Side-chain substitutions in a minibinder against uroporphyrinogen-III C-methyltransferase

The target, uroporphyrinogen-III C-methyltransferase from Staphylococcus aureus: MSVEEYGKVYLIGAGPGNPNYLTKKAERLIREADVILYDRLVNPLILQYANLTTEIIDVGKKPYAKHIQQEKINDCIVEAARRYNKVVRLKGGDPAIFGRVQEEVDTLNEHHIAFEIVPGVTSASAAVATMQTGLTMRTVAKSVTFSTGHFKDSEENEVDVNSLVNGGTLAIYMGVKRLGKIITQIQQYTDIDYR

The starting minibinder, 84 residues long: EEEYSSNGRLLEFVIEVLRFLRRVFKEDDDDDFIIIFKPNHQVILFDEDGNKFFVFRFRGDDSDKDIREFFRKFEREFEEARRR

Computed backbone of the complex, before any changes:
């Protein structure tokens, strides 16, 4: 049996910002953490639950080195697991929804580091709850598609307007800088169908 | 005809909402947000700074003119509020 000296990593969804959306499990693990790795997409009020002895590390991304920054984050997670028993990696919203959790999971598996994903409230769920409505609605919207406008690799993510046309709800996670590109994508789709 | 025209109007509504957001936000703004389009022509915008939501509602029988007039009125009020 290999005696790995790694701690356990918790990949935790911090929710959409409001601390009231933090899950009970997430809050407990934050309170118990030896180290917390967070980026600037997490509302710092979430950190109020950390113990005074907990080390808090900002693994924030630099704008000019996106692919390299994720690899550096992965390295930070592995290093934290080498040094600490309970490692909390805070991610905005829900880790499974445009949080790149699979890359972090793959790295942890490669190093045989024990881990757990803790879900969080994704922004789309919080948005409809705040507006007192649903993402799905009987007879109106039977499905939900999550799309992102944040990908910079030009080969690919088109916003999937087909789900909306076919009677599903379309939730788009995007930055303001992408609005023009997304508009162009949708216009090309309508021009093809119109003509 | 009516189904195809209805889908075309839905996508044109989507485009008009996105153009409105592009006019309201500066191009160098690095804010993130989520926008939700429902097939019943309801739109929900959730700002990452977060707690500011816009709800736009388009009924299936509203004309393109009515929709554009709504966005012009909203944009004007938003610009006036920023000048105060």
């Amino acid at each position: 049996m290999s005696v790995e000296e790694y701690g356990k990593v918790y990949l935790i969804g911090a929710g959409p910002g409001n601390p009231n959306y933090l899950t009970k499990k997430a809050e407990r693990l934050i309170r118990e953490a030896d180290v917390i790795l967070y980026d600037r997409l997490v509302n710092p009020l979430i950190l109020q639950y950390a113990n005074l002895t907990t080390e808090i590390i900002d693994v924030g991304k630099k704008p000019y080195a996106k692919h390299i920054q994720q690899e550096k984050i992965n390295d930070c997670i592995v290093e934290a697991a080498r040094r600490y028993n309970k490692v909390v990696r805070l991610k905005g919203g829900d880790p499974a929804i445009f949080g790149r959790v699979q890359e972090e999971v793959d790295t942890l598996n490669e190093h045989h580091i024990a881990f757990e994903i803790v879900p969080g409230v994704t922004s789309a769920s919080a948005a409809v709850a705040t507006m007192q409505t649903g993402l799905t609605m009987r007879t109106v919207a039977k499905s939900v598609t999550f799309s992102t406008g944040h990908f910079k690799d030009s080969e690919e993510n088109e916003v999937d307007v087909n789900s909306l046309v076919n009677g599903g709800t379309l939730a788009i996670y995007m930055g303001v800088k992408r609005l023009g590109k997304i508009i162009t994508q949708i216009q090309q789709y309508t021009d093809i169908d119109y003509r | 005809e009516e189904e195809y025209s209805s889908n075309g109007r839905l996508l044109e509504f989507v485009i008009e909402v996105l153009r409105f957001l592009r006019r309201v936000f500066k191009e160098d703004d690095d804010d993130d947000f989520i926008i939700i389009f429902k097939p019943n022509h309801q739109v929900i915008l959730f700002d990452e700074d977060g707690n500011k939501f816009f709800v736009f509602r388009f009924r299936g029988d509203d004309s393109d003119k009515d929709i554009r007039e709504f966005f012009r009125k909203f944009e004007r009020e938003f610009e006036e509020a920023r000048r105060r």

At the site, the binder's first strand paired with the target's Leu170–Met174 strand through backbone hydrogen bonds. The binder's first helix lay against target Leu164, Ile183 and Ile186, while its sheet covered the target helix running from Ser123 to Met131.

All structures and effects on binding here were computed, not measured. Each candidate was built on the best design so far, the template, and compared with it.

1. The bottom line on p.Ile34Val, p.Phe37His and p.Glu48Gln was far poorer predicted binding. In the binder's first strand, Val34 kept isoleucine's contacts, but His37 lost phenylalanine's packing on target Leu164 and Ile172, retaining only the backbone bond to Leu170. Gln48, in a loop, gained a hydrogen bond to target Ser123. A polar ring in a hydrophobic patch was the likeliest culprit, though it was not tested alone.

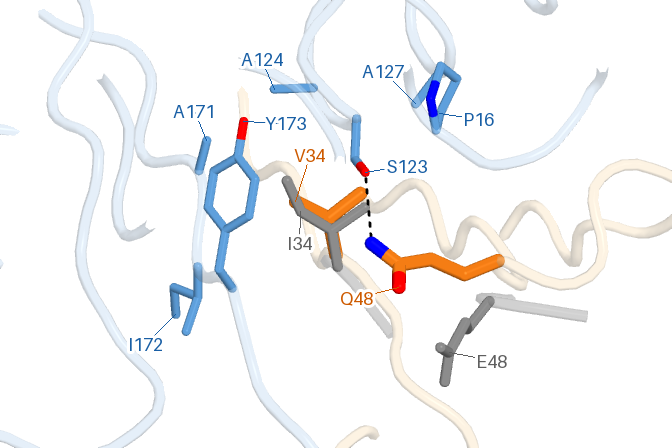
Binder p.Ile34Val and p.Glu48Gln near target Ser123, Ala124 and Tyr173, with old side chains gray, new ones orange and target residues blue. Here and below, any dashes link polar atoms that lie close in one sampled model; the text goes by what most predictions agree on, which may be fewer bonds.

2. With p.Ile44Lys, the template was predicted to remain the better binder. Isoleucine, in the second strand, had packed against target Val128 and Met131, whereas lysine reached only Met131. Bringing a charge to this nonpolar surface may have been the cost.

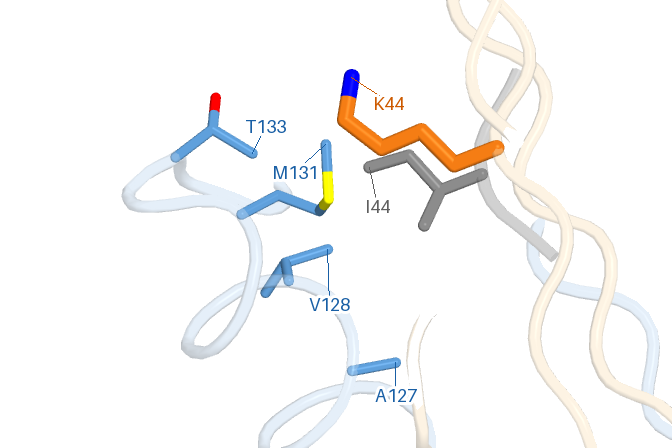
Binder p.Ile44Lys beside target Val128 and Met131.

3. Predicted affinity for p.Leu10Gln, p.Phe33Leu and p.Ile36Asp fell far below the template's. The original residues had touched target Leu164 from the first helix, and Met174, Val176, Leu179, Ala124, Leu135 and Ala171 from the first strand. This candidate could not be placed reliably on the target, so its contacts were unknown. Burying aspartate at position 36 was a plausible cause, but the effects could not be separated.

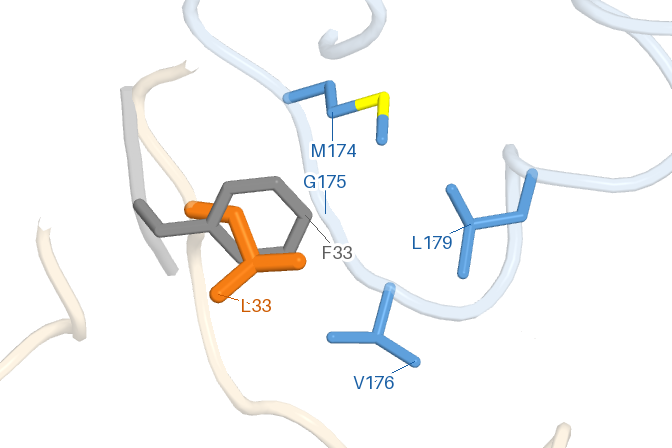
Binder p.Phe33Leu with target Met174, Val176 and Leu179.

4. For p.Phe53Val, the verdict was no real change in predicted binding. The smaller third-strand side chain lost target Ala127 but still met Thr130, suggesting that the ring was dispensable.

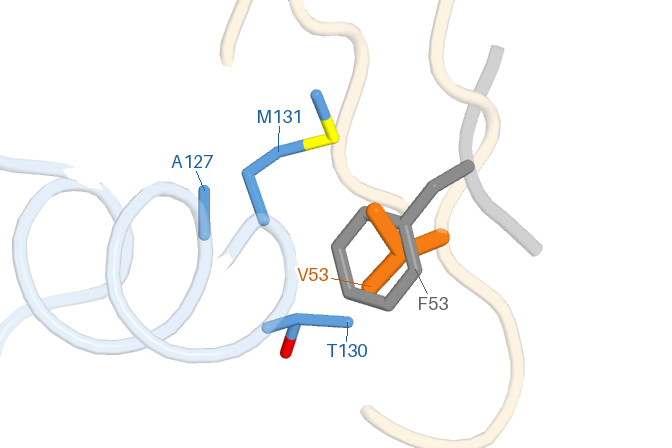
Binder p.Phe53Val near target Ala127 and Thr130.

5. Carrying p.Ile44Phe, the candidate was expected to match the template. Phenylalanine preserved the packing on target Val128 and Met131 and extended it to Thr133. Extra hydrophobic bulk was apparently accommodated without reward.

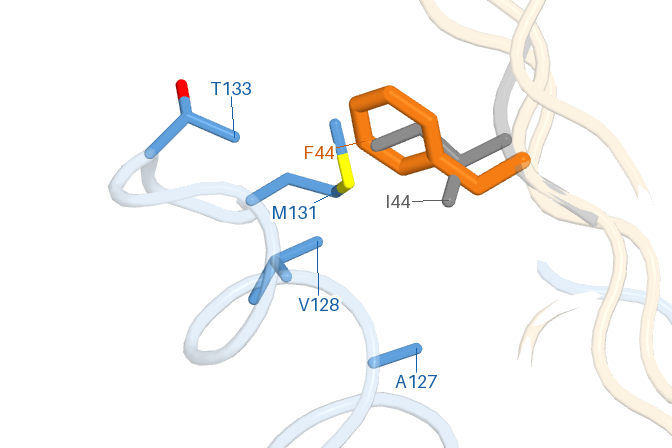
Binder p.Ile44Phe against target Val128, Met131 and Thr133.

6. Computed affinity with p.Arg19Ser, p.Lys26Val and p.Ile35Val stayed near the template's. Helix residue Ser19 largely gave up arginine's contact with target Ile183, and loop position 26 still only grazed Val176. In the first strand, Val35 kept its backbone bond to target Ile172, while its side chain switched from that residue to Met174, trading one hydrophobic partner for another.

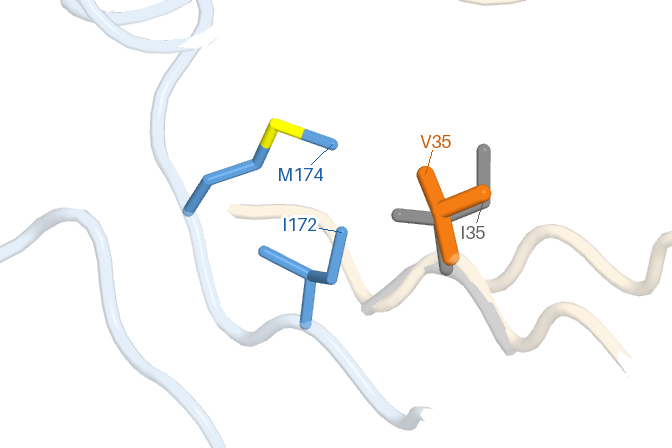
Binder p.Ile35Val with target Ile172 and Met174.

7. The result of p.Asp31Tyr, p.Ile35Leu and p.Ile44Gly was better predicted binding, and this candidate became the template. Tyr31, in a loop, kept the backbone bond to target Val176. Leu35 stayed bonded to target Ile172 but packed on Met174, and Gly44 made no lasting contact. Elsewhere, binder Leu18 gained target Met174 and binder Ile36 gained Val128, although some other packing was lost. The surfaces may have settled together differently, but no single substitution could be credited. Evidently, losing the packing at position 44 could be tolerated, which pointed again to lysine's charge in candidate 2.

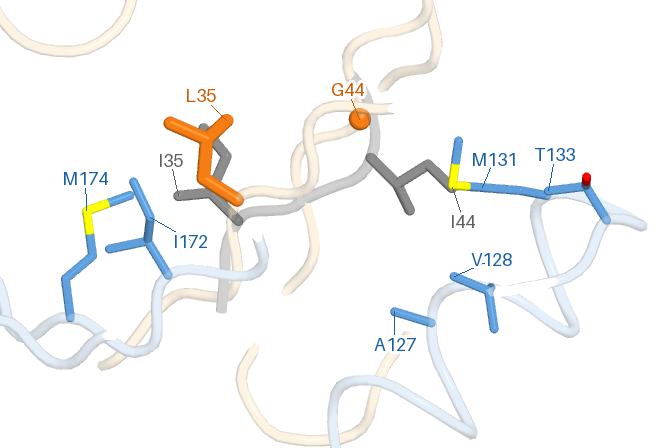
Binder p.Ile35Leu and p.Ile44Gly with target Ile172, Met174, Val128 and Met131.

8. With p.Phe37Leu, the template was outperformed in the prediction, and the substitution was carried forward. Leucine kept the packing on target Leu164 and Leu170 and the backbone bond to Leu170, while losing Ile172. Binder Ile36 now reached target Met131, binder Pro39 met Leu164, and binder Glu48 formed a salt bridge with Arg40. A smaller side chain that was still hydrophobic, unlike the earlier histidine, may have let its neighbors seat better.

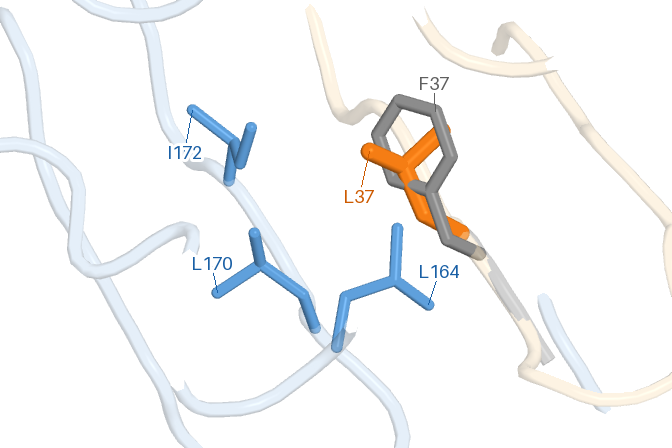
Binder p.Phe37Leu among target Leu164, Leu170 and Ile172.

9. Modelled affinity for p.Glu48Ala showed no clear departure from the new template. Alanine lost the salt bridge to target Arg40 and the packing on Val42, keeping the backbone bond to Ser123. That charge pair therefore seemed unlikely to explain the preceding gain.

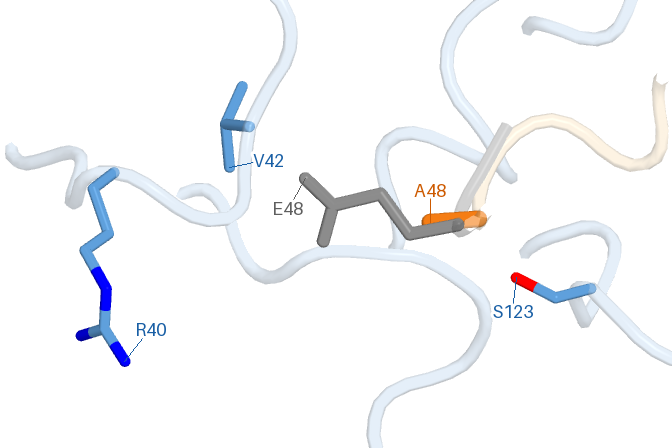
Binder p.Glu48Ala near target Arg40, Val42 and Ser123.

10. The bottom line on p.Leu10Phe was essentially unaltered predicted binding. From the first helix, phenylalanine packed on target Leu164, which leucine had only brushed in this template. Binder Pro39 lost its contact with that same residue, so the changes may have cancelled.

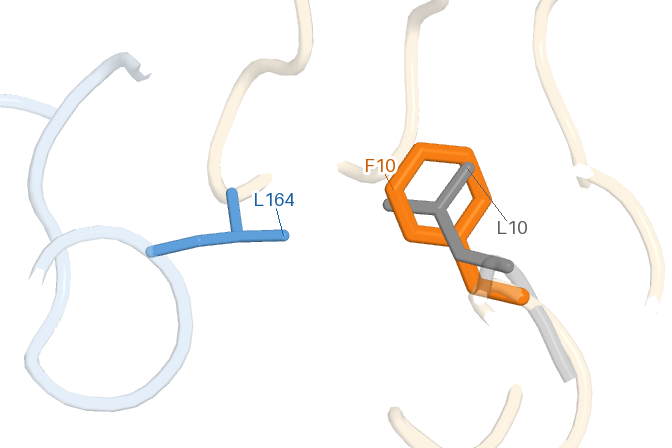
Binder p.Leu10Phe beside target Leu164.

11. A binder with p.Arg22Val was predicted to equal the template. Arginine had stretched from the first helix across target Leu179, Gly180 and Ile183, while valine touched only Leu179. The longer reach apparently contributed little.

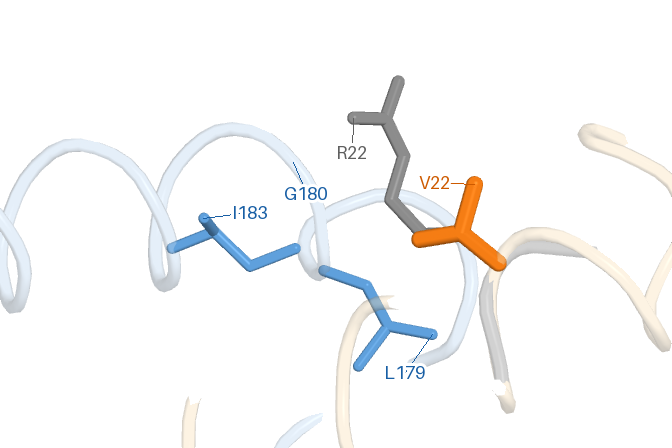
Binder p.Arg22Val with target Leu179, Gly180 and Ile183.

12. Expected affinity for p.Gly8Lys, p.Leu10Met and p.Glu12Arg was level with the template's. Along the first helix, Lys8 gained packing on target Thr190, and Arg12 touched it as glutamate had, despite the reversed charge. Met10 packed on target Leu164, and binder Pro39 again lost that contact, echoing the exchange seen with phenylalanine.

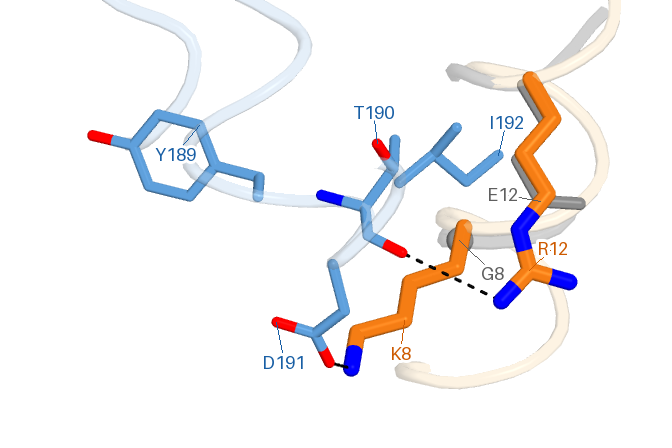
Binder p.Gly8Lys and p.Glu12Arg near target Tyr189, Thr190 and Asp191.

13. For p.Ile34Leu, predicted binding came out much the same. Leucine added target Ala124 and Ala171 to isoleucine's contacts with Ser123 and Tyr173. Either aliphatic shape seemed adequate at this strand position.

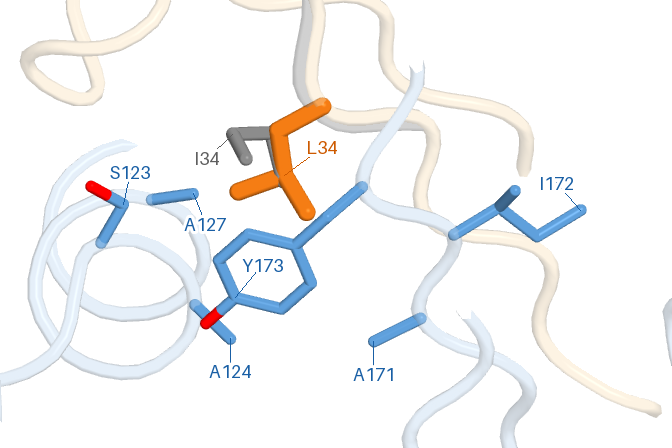
Binder p.Ile34Leu among target Ser123, Ala124, Ala171 and Tyr173.

14. With p.Tyr31Ser, the template was matched in the calculation. The backbone bond to target Val176 survived without the ring. Nearby, binder Asp29 gained packing on Val176, and binder Asp30 lost a salt bridge to target Arg40. Tyrosine's side chain thus seemed unnecessary for the gain in candidate 7.

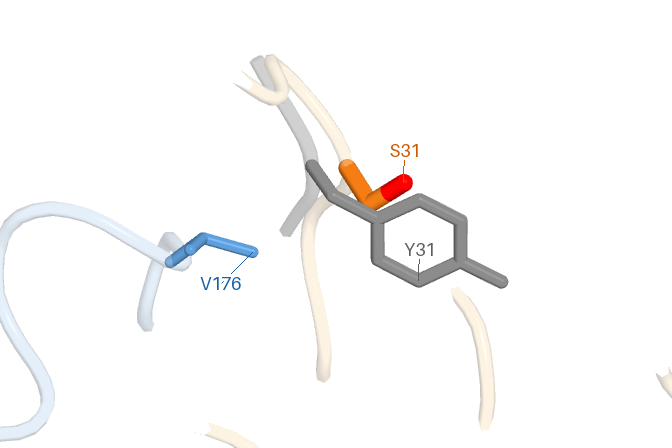
Binder p.Tyr31Ser next to target Val176.

15. Predicted affinity for p.Tyr31Glu also held steady. The backbone bond to target Val176 persisted, while binder Glu48 lost its salt bridge to Arg40. Aromatic, small polar and acidic residues had all served at position 31, as expected of a main-chain contact.

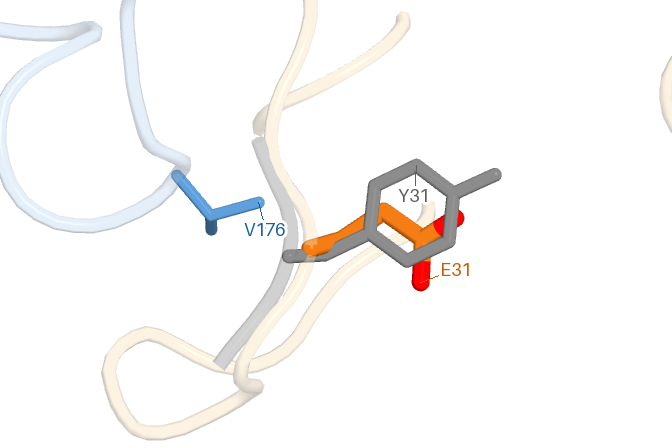
Binder p.Tyr31Glu next to target Val176.

16. The verdict on p.Tyr4Lys, p.Glu12Val and p.Pro39Gln was poorer predicted binding. In the first helix, Lys4 lost tyrosine's packing on target Ile192, while Val12 still touched Thr190. Pro39, just after the first strand, had nestled among target Val140, Ala141, Leu164, Gly167 and Gly168, but glutamine retained only Val140 and Gly167. Binder Asn40 also lost target Val140, and binder Asp32 and Glu48 lost their salt bridges to Arg40. Removing the compact, rigid proline may have loosened the loop, though losing tyrosine could also have mattered.

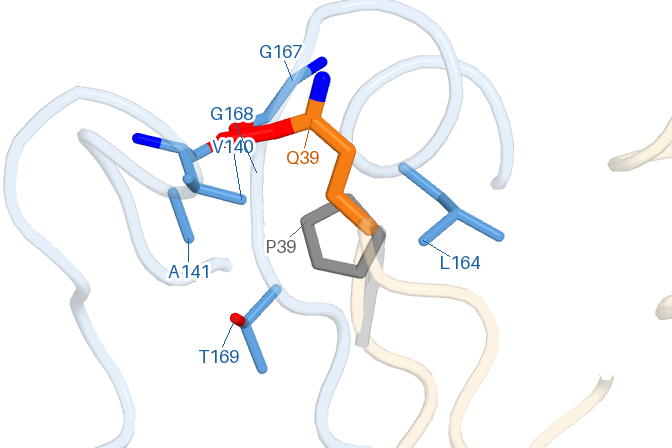
Binder p.Pro39Gln with target Val140, Ala141, Leu164, Gly167 and Gly168.

17. Given p.Lys38Arg, the candidate was expected to bind about as well as the template. At the end of the first strand, arginine kept lysine's hydrogen bonds to target Thr133 and the Gly134 backbone, added others to Thr169 and the Leu135 backbone, and packed on Met137 instead of Thr133. Binder Asp32 and Glu48 lost their salt bridges to target Arg40. The new bonds may have offset that loss, or neither change mattered much.

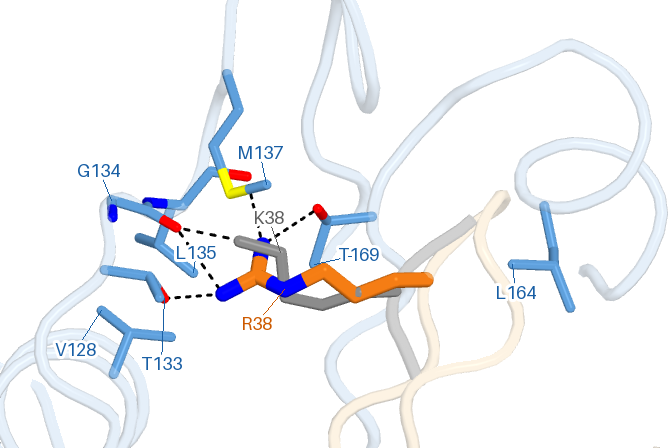
Binder p.Lys38Arg among target Thr133, Gly134, Leu135, Met137 and Thr169.

The best design overall was candidate 8, carrying p.Asp31Tyr, p.Ile35Leu, p.Phe37Leu and p.Ile44Gly. It had a confidently modelled interface and was predicted to bind far better than the starting design.

Its sequence: EEEYSSNGRLLEFVIEVLRFLRRVFKEDDDYDFILILKPNHQVGLFDEDGNKFFVFRFRGDDSDKDIREFFRKFEREFEEARRR

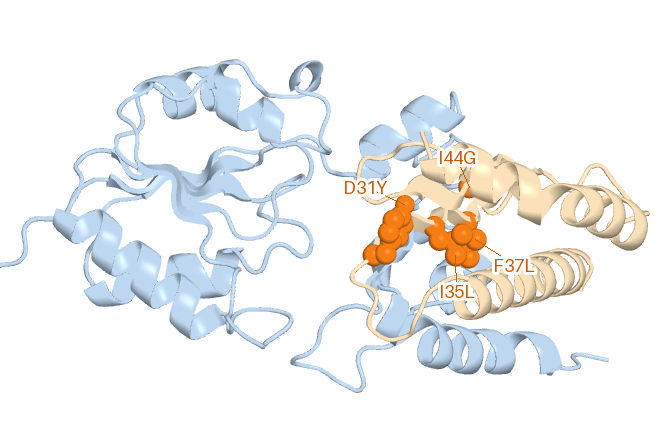
The whole final complex, with the target pale blue, the binder pale orange and the side chains that differ from the start as orange spheres.

So what did this target want? The predictions favored a binder strand paired with target Leu170, Ile172 and Met174 through the backbone of positions 37, 35 and 33, with hydrophobic side chains throughout positions 33–37. Leucine over phenylalanine at 37 was the only gain traced to a single substitution. Position 34 accepted isoleucine or leucine, and 38 either lysine or arginine as a hydrogen-bond donor. The best model also kept Pro39 against the target's loops, Tyr4 on target Ile192, and binder Leu11, Ile15 and Leu18 on the target's helices, although none of these was varied alone.

The predictions disfavored lysine at 44 and, less certainly because other substitutions came along, histidine at 37, aspartate at 36 and glutamine at 39. Binder positions 10, 22, 31, 48 and 53 tolerated the single substitutions tried, and salt bridges to target Arg40 appeared expendable. Overall, the models favored a well-fitted nonpolar core over added bulk or extra contacts around it.